Interviewer: The target is an Xcc1710-like domain-containing protein from Pseudomonadota, with this sequence: MVTADRKVIQSYGKNGFKISNENFTGPILVFPSLVTAWDVPETPKDLEITHFAPLIGADDVDVVLFGGGEKAVFLPPDIREMLNAQGLAVESMDTGAACRTYNVLLAEERRIAAALYPTQ

The starting nanobody is: QVQLVESGGGLVQAGGSLRLSCTASGRSLSKFPLAWFRQAPGKERDRVSAIAPKPDVTWYHDSVKGRFTISRDNAKNTVYLQMNSLKPEDTAVYYCAAKERPPEKEGGSTFYWGQGTQVTVSS

This is the structural model for those sequences.
Amino acid sequence: MVTADRKVIQSYGKNGFKISNENFTGPILVFPSLVTAWDVPETPKDLEITHFAPLIGADDVDVVLFGGGEKAVFLPPDIREMLNAQGLAVESMDTGAACRTYNVLLAEERRIAAALYPTQ
Amino acid sequence: QVQLVESGGGLVQAGGSLRLSCTASGRSLSKFPLAWFRQAPGKERDRVSAIAPKPDVTWYHDSVKGRFTISRDNAKNTVYLQMNSLKPEDTAVYYCAAKERPPEKEGGSTFYWGQGTQVTVSS
Repeated sequence: MVTADRKVIQSYGKNGFKISNENFTGPILVFPSLVTAWDVPETPKDLEITHFAPLIGADDVDVVLFGGGEKAVFLPPDIREMLNAQGLAVESMDTGAACRTYNVLLAEERRIAAALYPTQ
Repeated sequence: QVQLVESGGGLVQAGGSLRLSCTASGRSLSKFPLAWFRQAPGKERDRVSAIAPKPDVTWYHDSVKGRFTISRDNAKNTVYLQMNSLKPEDTAVYYCAAKERPPEKEGGSTFYWGQGTQVTVSS
């Protein structure tokens, strides 16, 4: 079961997300214990390795779900390889799928994070 | 198996600087993501800074960005944390950590932790 302190994604949409009764605008990073704004370009195609720096050495994450917006977006091989070198498994999908999968895996007590763009 | 030993902590006045070192034995740090964490009395352990193995992408918690610098020296099997403009709020035990890739079937990562080094910043 998810404890009261863990961050659960309640809704998502065009402008942002509602997570554990708080609203967030724009792209976000969701960790089990923390939600933060994700300082990234408006489009996923402009993502660079440095945008994933907040995941380096995180002690509560083994898997990252990447929600690229309304549709799944392929991460370039160099970004995927860098994340894999961090000990992170990366799964790309649309934002809705990422939100739903994150909640399921969080409830299973998996060490999971979500890196999310809003939907269009 | 990795053994990590921190050094360089101590008492310093606000505004001062310290450089923490963490040296590994047993295995090379060159392929590990490395991080510094800190734990203040009564608080949870928080990640302060991290550095990727290649390329050397770095991350800093907002509370230390611009004041702290993480670096690694693979030849010395050592990671450093240069701490400038120290504040009383930086008072904590600082821990060096290395993250090992999780076994595929187990799904969890292993962290190797040092024993910690105390940093105390007086006002």

Where do they meet?

Designer: Around the target's helical stretches at Ile49 to Leu55 and Met82 to Gln86, and the loops that follow, including Ile56, acidic Asp59 and Asp62, and Gly87. The binder uses its three CDR loops and some framework, numbered sequentially along the chain. All structures and binding effects here are computed, not measured.

Interviewer: What does A35H+G107Y do?

Designer: It ranks far worse. The binder's Ala35, in CDR1, grazes target Gly57, while Gly107 in CDR3 has no lasting contact. With both enlarged, no reliable complex is predicted. Crowding is plausible, but either change could be responsible.

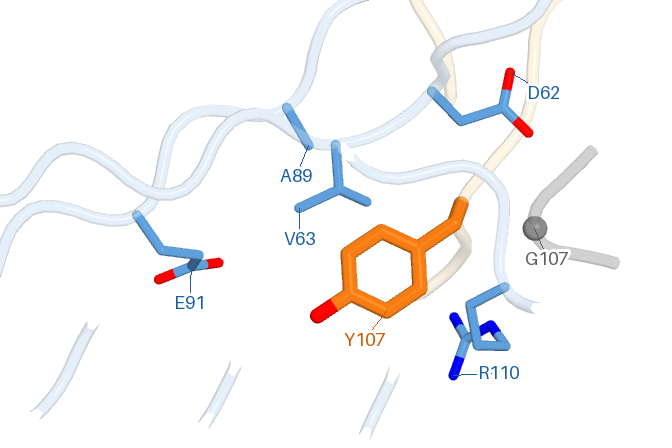
G107Y near target Asp62, Val63 and Ala89, with the old side chain in gray, the new in orange and target residues in blue. Throughout, dashed lines are the polar contacts of just the one model drawn; the text counts only contacts that most of the models share.

Interviewer: And V57A+G107L?

Designer: Predicted binding is weaker. The binder's Val57, in CDR2, rests against target Thr50, Ala53 and Ile56, whereas alanine only brushes Ile56. Leu107 reaches target Asp62 and Val63, but that apparently doesn't make up for the lost nonpolar packing.

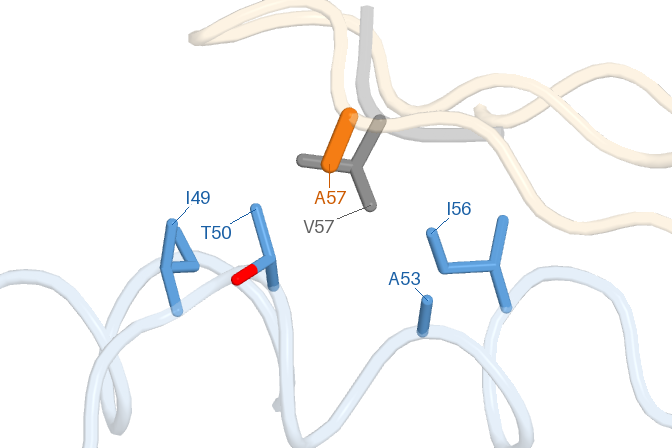
V57A beside target Ile49, Thr50, Ala53 and Ile56.

Interviewer: What about G107S+S109G, both in CDR3?

Designer: It ranks about the same. The binder loses Ser109's hydrogen bonds to target Asp62, and Lys99's to the backbone of target Ala58. In exchange, Ser107 meets target Asp62 and Ala89, and binder Gly108 forms a backbone hydrogen bond with target Gly87. The loop seems to have alternative ways of settling.

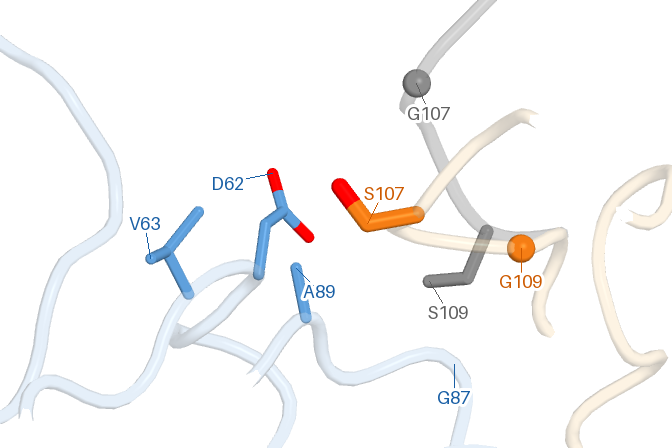
G107S+S109G near target Asp62, Gly87 and Ala89, with the old binder laid onto the new pose.

Interviewer: How does P33R+A50G fare?

Designer: It is predicted to weaken binding greatly. In the baseline, still the starting design, CDR1's Pro33 lies against target Gln86 and CDR2's Ala50 against target Ile56. The variant has no dependable pose. Arginine may be too bulky, or glycine may leave a gap beside Ile56.

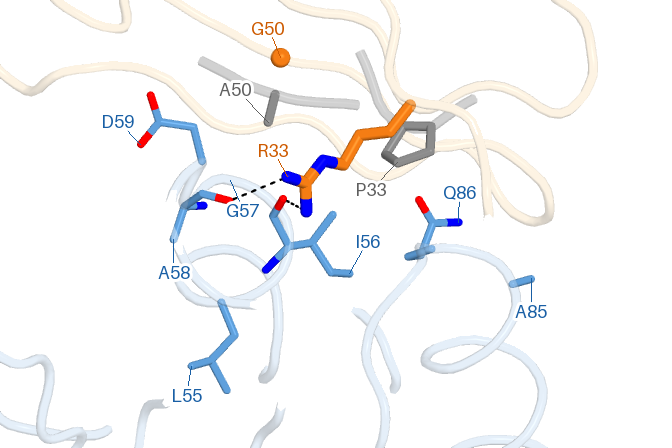
P33R+A50G near target Ile56, Gly57 and Gln86.

Interviewer: And K54G+G108L?

Designer: Predicted binding is essentially unchanged. The binder's Lys54, in CDR2, only skims target Met82, so glycine gives up little. Leu108 stays as marginal to target Asp62 as the glycine it replaces. Binder Lys99 loses its hydrogen bond to target Ala58, with no evident net cost.

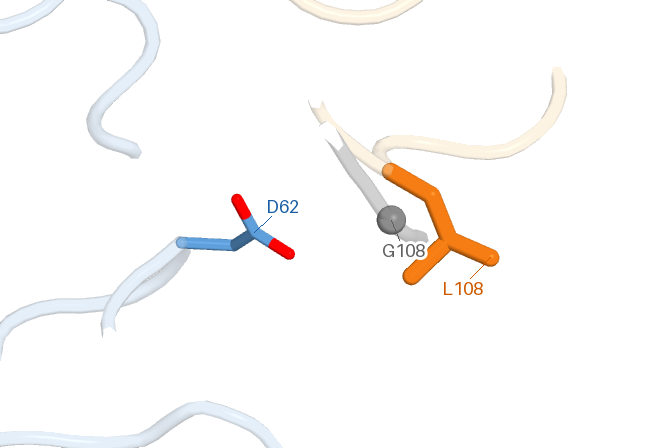
G108L beside target Asp62.

Interviewer: What happens with A35G+R101M?

Designer: That design ranks worse. The binder loses Ala35's light touch on target Gly57 and Lys99's bond to target Ala58. In CDR3, Met101 lies against target Gly87 as arginine does, but without the positive charge that might suit this acidic neighborhood. The contacts don't settle which loss matters.

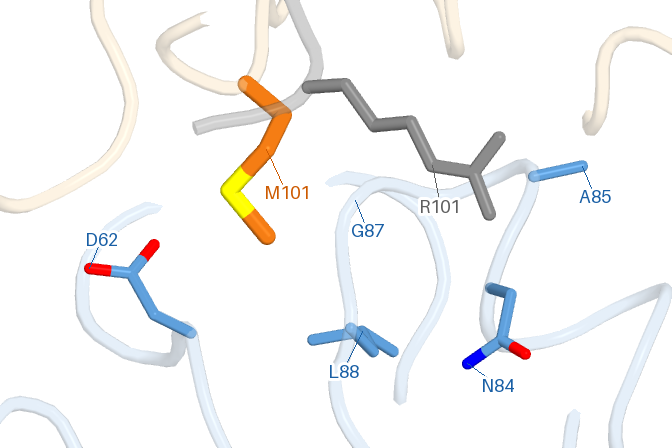
R101M near target Asp62, Ala85 and Gly87.

Interviewer: What about P33A+P53R?

Designer: It is predicted to strengthen binding, and becomes the baseline. The binder's Ala33 keeps proline's contact with target Gln86. In CDR2, Pro53 scarcely reaches target Ala85 and Gln86, while Arg53 hydrogen-bonds to Gln86 through its own backbone. Proline has no backbone NH, so replacing it may free a donor or let the loop adjust. Neither change can be credited alone.

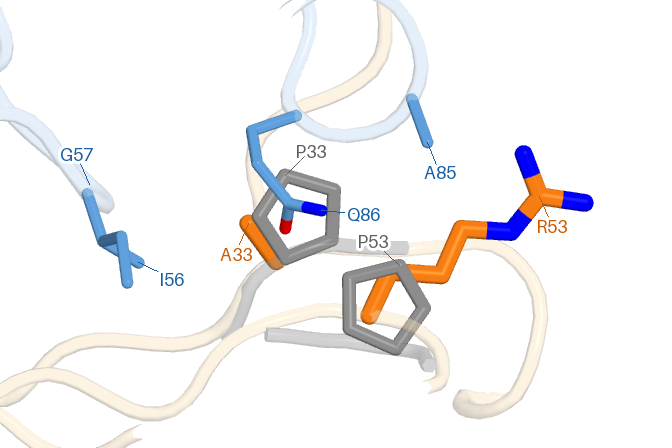
P33A+P53R near target Ala85 and Gln86.

Interviewer: From there, A52V+R101W?

Designer: Predicted binding is much weaker. The binder's Ala52, in CDR2, sits against target Ile56, and Arg101 against target Gly87. The variant yields no trustworthy pose. A branched valine or a broad tryptophan ring could each obstruct a close fit.

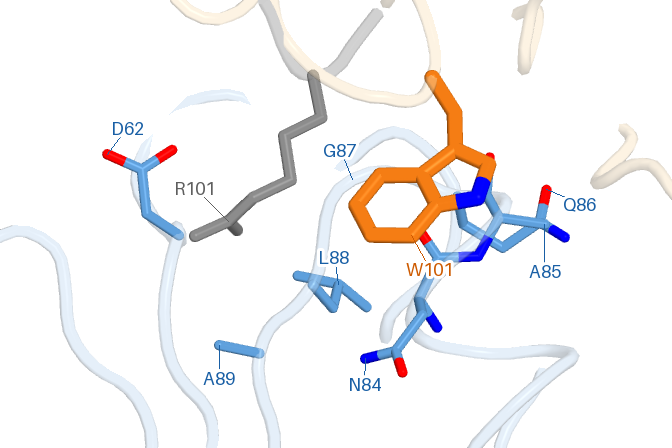
R101W near target Asp62, Ala85 and Gly87, with the variant laid onto the earlier design's pose.

Interviewer: And I51N+R101H?

Designer: It ranks far worse. Binder position 51, in CDR2, stays at the fringe of target Ile56, and His101 still meets target Gly87. Target Gln86 exchanges binder Ala33 for Ala52, and binder Val57 loses target Thr50. Ile51 usually faces a nanobody's core, so polar asparagine may unsettle CDR2, though losing arginine could also contribute.

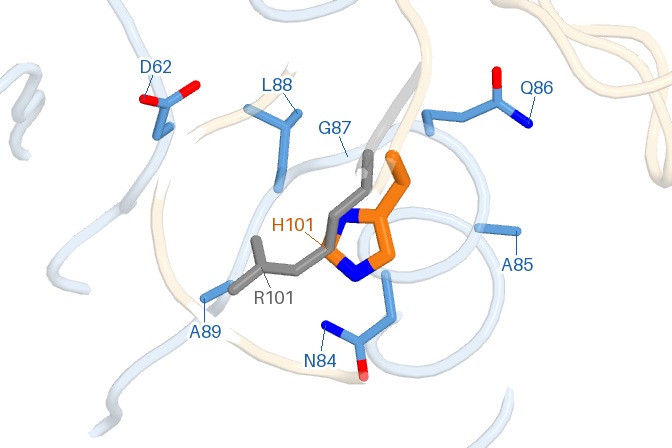
R101H near target Asp62, Gln86 and Gly87.

Interviewer: What does W59V+K99N do?

Designer: It is predicted to weaken binding sharply, leaving no convincing pose. The binder's Trp59, in CDR2, covers target Ala53 and Pro54, and CDR3's Lys99 hydrogen-bonds to the backbone of target Ala58 and Val61. Valine lacks the ring's breadth, and asparagine lacks lysine's reach and charge, so both are suspects.

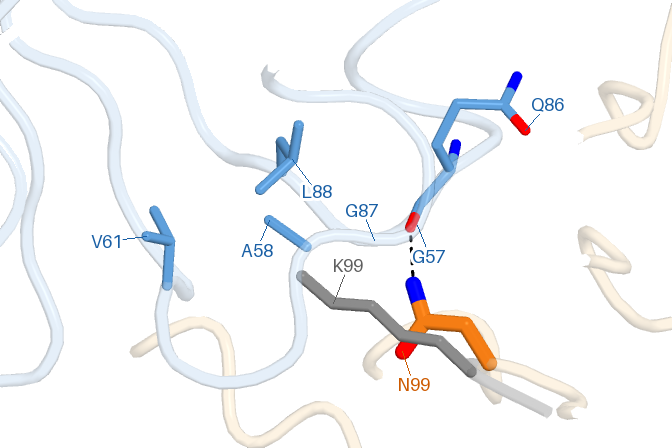
K99N near target Ala58, Val61 and Gly87.

Interviewer: How about K54G+P55L, in CDR2?

Designer: This ranks better and is carried forward as the baseline. Binder position 54 has no persistent contact either way. Leu55 lies against target Met82, as Pro55 does by this stage, and a flexible nonpolar side chain may fit methionine better. Binder Phe111 gains contact with target Gly57, while Ala33 and Arg101 ease away from target Gln86 and Gly87. K54G appears in an earlier neutral pair, which hints at leucine's role without isolating it.

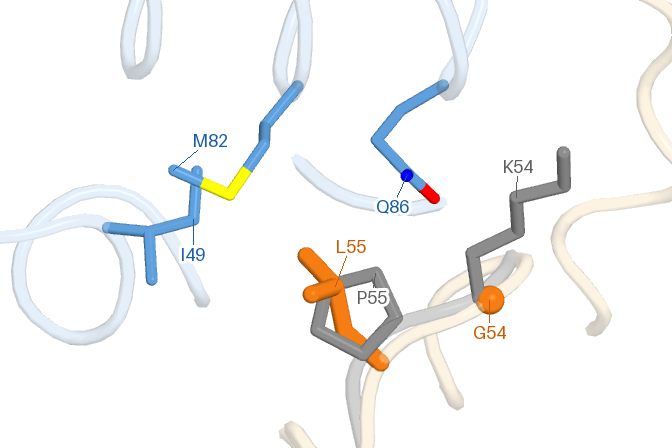
P55L+K54G near target Ile49, Met82 and Gln86.

Interviewer: And A33I+G108V?

Designer: Predicted binding is far weaker. The binder's Ala33 now only brushes target Ile56 and Gln86, and isoleucine presses more fully on Gln86. Val108 grazes target Arg111 as well as Asp62. Binder Ser109 loses the baseline's hydrogen bond to the backbone of target Gly87. The added bulk may displace the loops, but the contacts don't explain so large a drop.

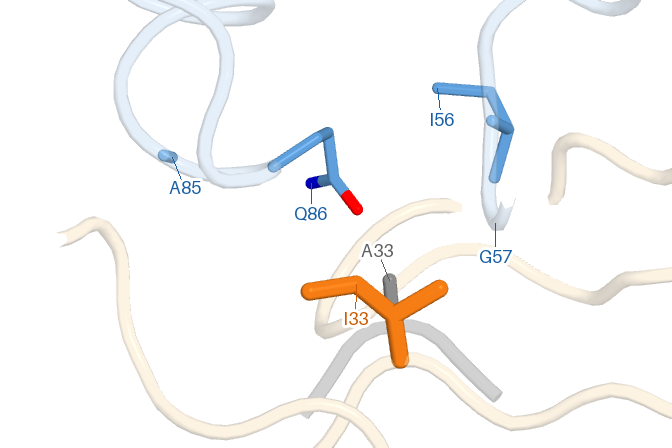
A33I near target Ile56, Ala85 and Gln86.

Interviewer: What about G108S+F111V, in CDR3?

Designer: The ranking hardly moves. The binder's Phe111 spans target Gly57, Ala58 and Asp59, while valine keeps only Asp59. Ser108 adds a hydroxyl and hydrogen-bonds to target Asp62. Gain and loss may cancel, or both may be minor.

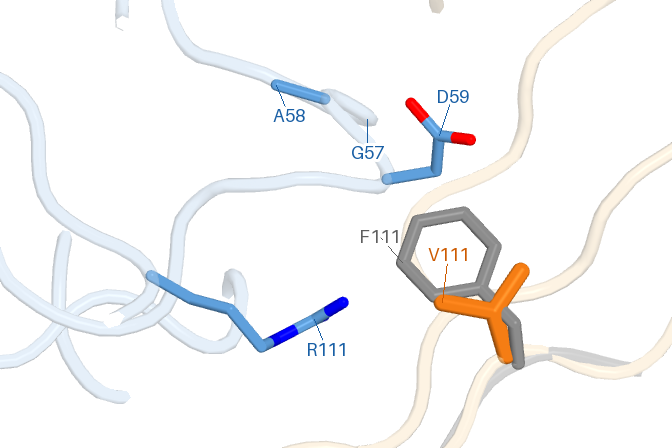
F111V near target Gly57, Ala58 and Asp59.

Interviewer: And I51L+F111I?

Designer: Predicted binding stays about level. The binder's Leu51 remains nonpolar and peripheral to target Ile56. Ile111 keeps only target Asp59, and binder Ser109 loses its bond to target Gly87. That suggests neither this bond nor an aromatic ring at 111 is essential.

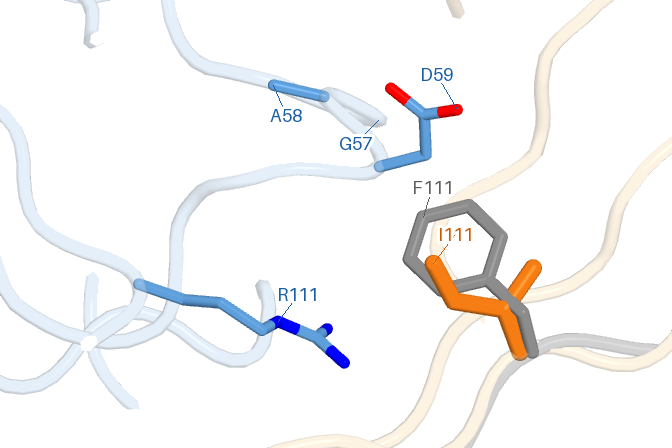
F111I near target Gly57, Ala58 and Asp59.

Interviewer: How does A35L+W59V come out?

Designer: It ranks far worse, with no credible placement on the target. Leucine adds bulk where binder Ala35 just reaches target Gly57, and valine removes the ring covering target Ala53 and Pro54. Both positions feature in earlier setbacks, so the blame can't be divided.

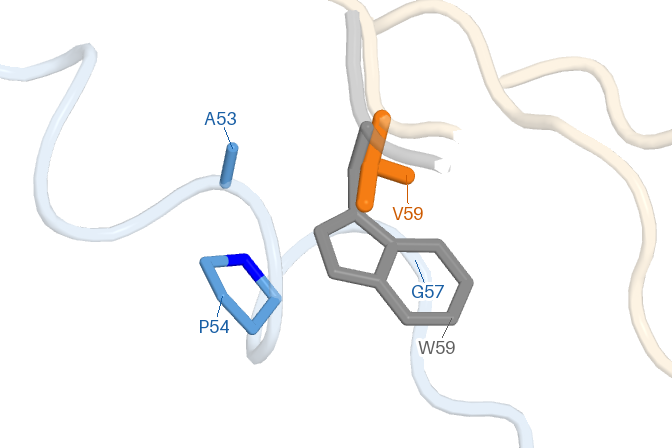
W59V near target Ala53, Pro54 and Gly57.

Interviewer: What about K99Y+F111H?

Designer: The pair is predicted to weaken binding substantially. The binder's Lys99 bonds to the backbone of target Ala58 and Val61 and touches Gly87. Tyrosine instead contacts Gly57 and bonds to its backbone. His111 keeps only target Asp59, and at target Gly87, binder Arg101 regains contact while Ser109 loses its bond. Since valine and isoleucine at 111 tolerate similar contact losses, the missing lysine is a likely cause, though histidine's polarity may also hurt.

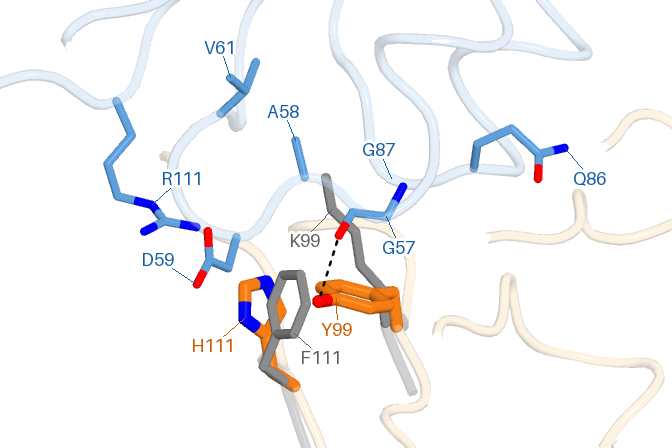
K99Y+F111H near target Gly57, Ala58, Asp59 and Val61.

Interviewer: And A50M+R53T?

Designer: Predicted binding is much weaker. The binder's Met50 reaches target Ala53 as well as Ile56, but binder Val57 loses Ile56, as though pushed aside. Thr53 keeps the backbone hydrogen bond to target Gln86 while giving up arginine's contact with Ala85. That bond alone is evidently not enough.

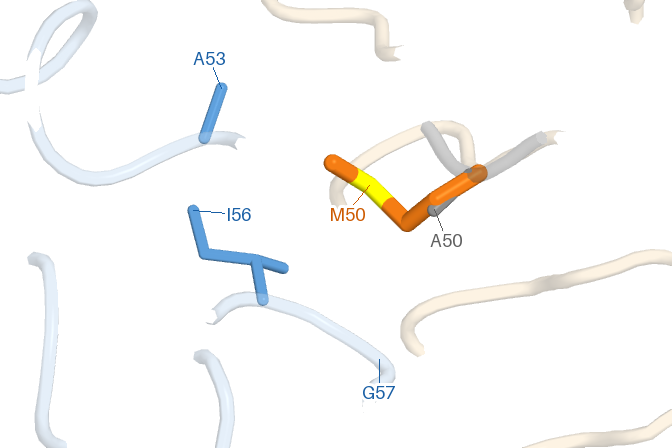
A50M near target Ala53, Ile56 and Gly57.

Interviewer: What does V57F+F111H do?

Designer: It ranks far worse. The binder's Phe57 adds target Ile49 to valine's partners, Thr50, Ala53 and Ile56. His111 keeps target Asp59 and trades phenylalanine's packing on Gly57 and Ala58 for a hydrogen bond to the Ala58 backbone. Binder Ser109 loses its bond to target Gly87. An oversized ring at 57 or a polar one at 111 could be at fault; the contacts leave it open.

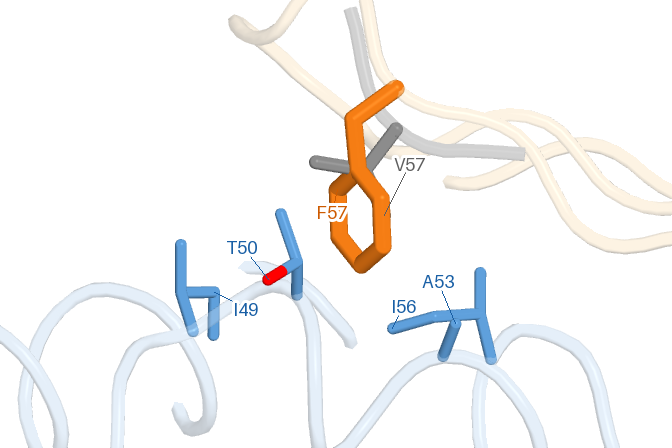
V57F beside target Ile49, Thr50, Ala53 and Ile56.

Interviewer: Which design is best overall?

Designer: The one carrying P33A+P53R+K54G+P55L. It ranks far better than the start, and its interface is predicted with confidence. Its sequence is: QVQLVESGGGLVQAGGSLRLSCTASGRSLSKFALAWFRQAPGKERDRVSAIARGLDVTWYHDSVKGRFTISRDNAKNTVYLQMNSLKPEDTAVYYCAAKERPPEKEGGSTFYWGQGTQVTVSS

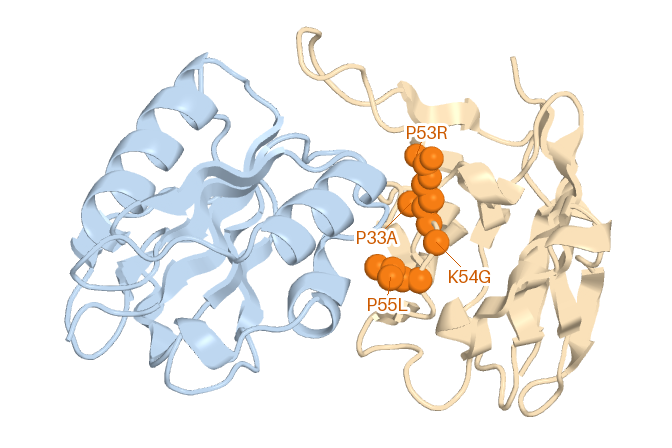
The final complex, with the target in pale blue, the binder in pale orange and side chains that differ from the start as orange spheres.

Interviewer: So what does this target want from a binder?

Designer: The predictions favor a close nonpolar fit around target Ala53, Pro54 and Ile56, supplied by small Ala50 and Ala52, medium-sized Val57 and broad Trp59. They also favor long, positive side chains that reach the target's backbone: Lys99 to Ala58 and Val61, and framework Arg47 to Pro54 and Ile56, although Arg47 is never varied. At the target's other helix, the preferred binder has Leu55 against Met82, Arg53 beside Ala85 and Gln86, and Arg101 by Ala85, with small residues at 33 and 54.

Target Asp59 is covered by binder Phe37, Phe111 and Trp113, and position 111 also accepts valine or isoleucine. Binder positions 107 to 109, near target Asp62, tolerate some variation.

The predictions disfavor bulk at binder positions 33, 35, 50 and 52, resizing Ala35, Ala50 or Val57 in either direction, polar replacements at 51 or 111, and giving up Trp59, Lys99 or Arg101. Because every change comes in a pair, these preferences are inferences, and whether any design really binds is unknown.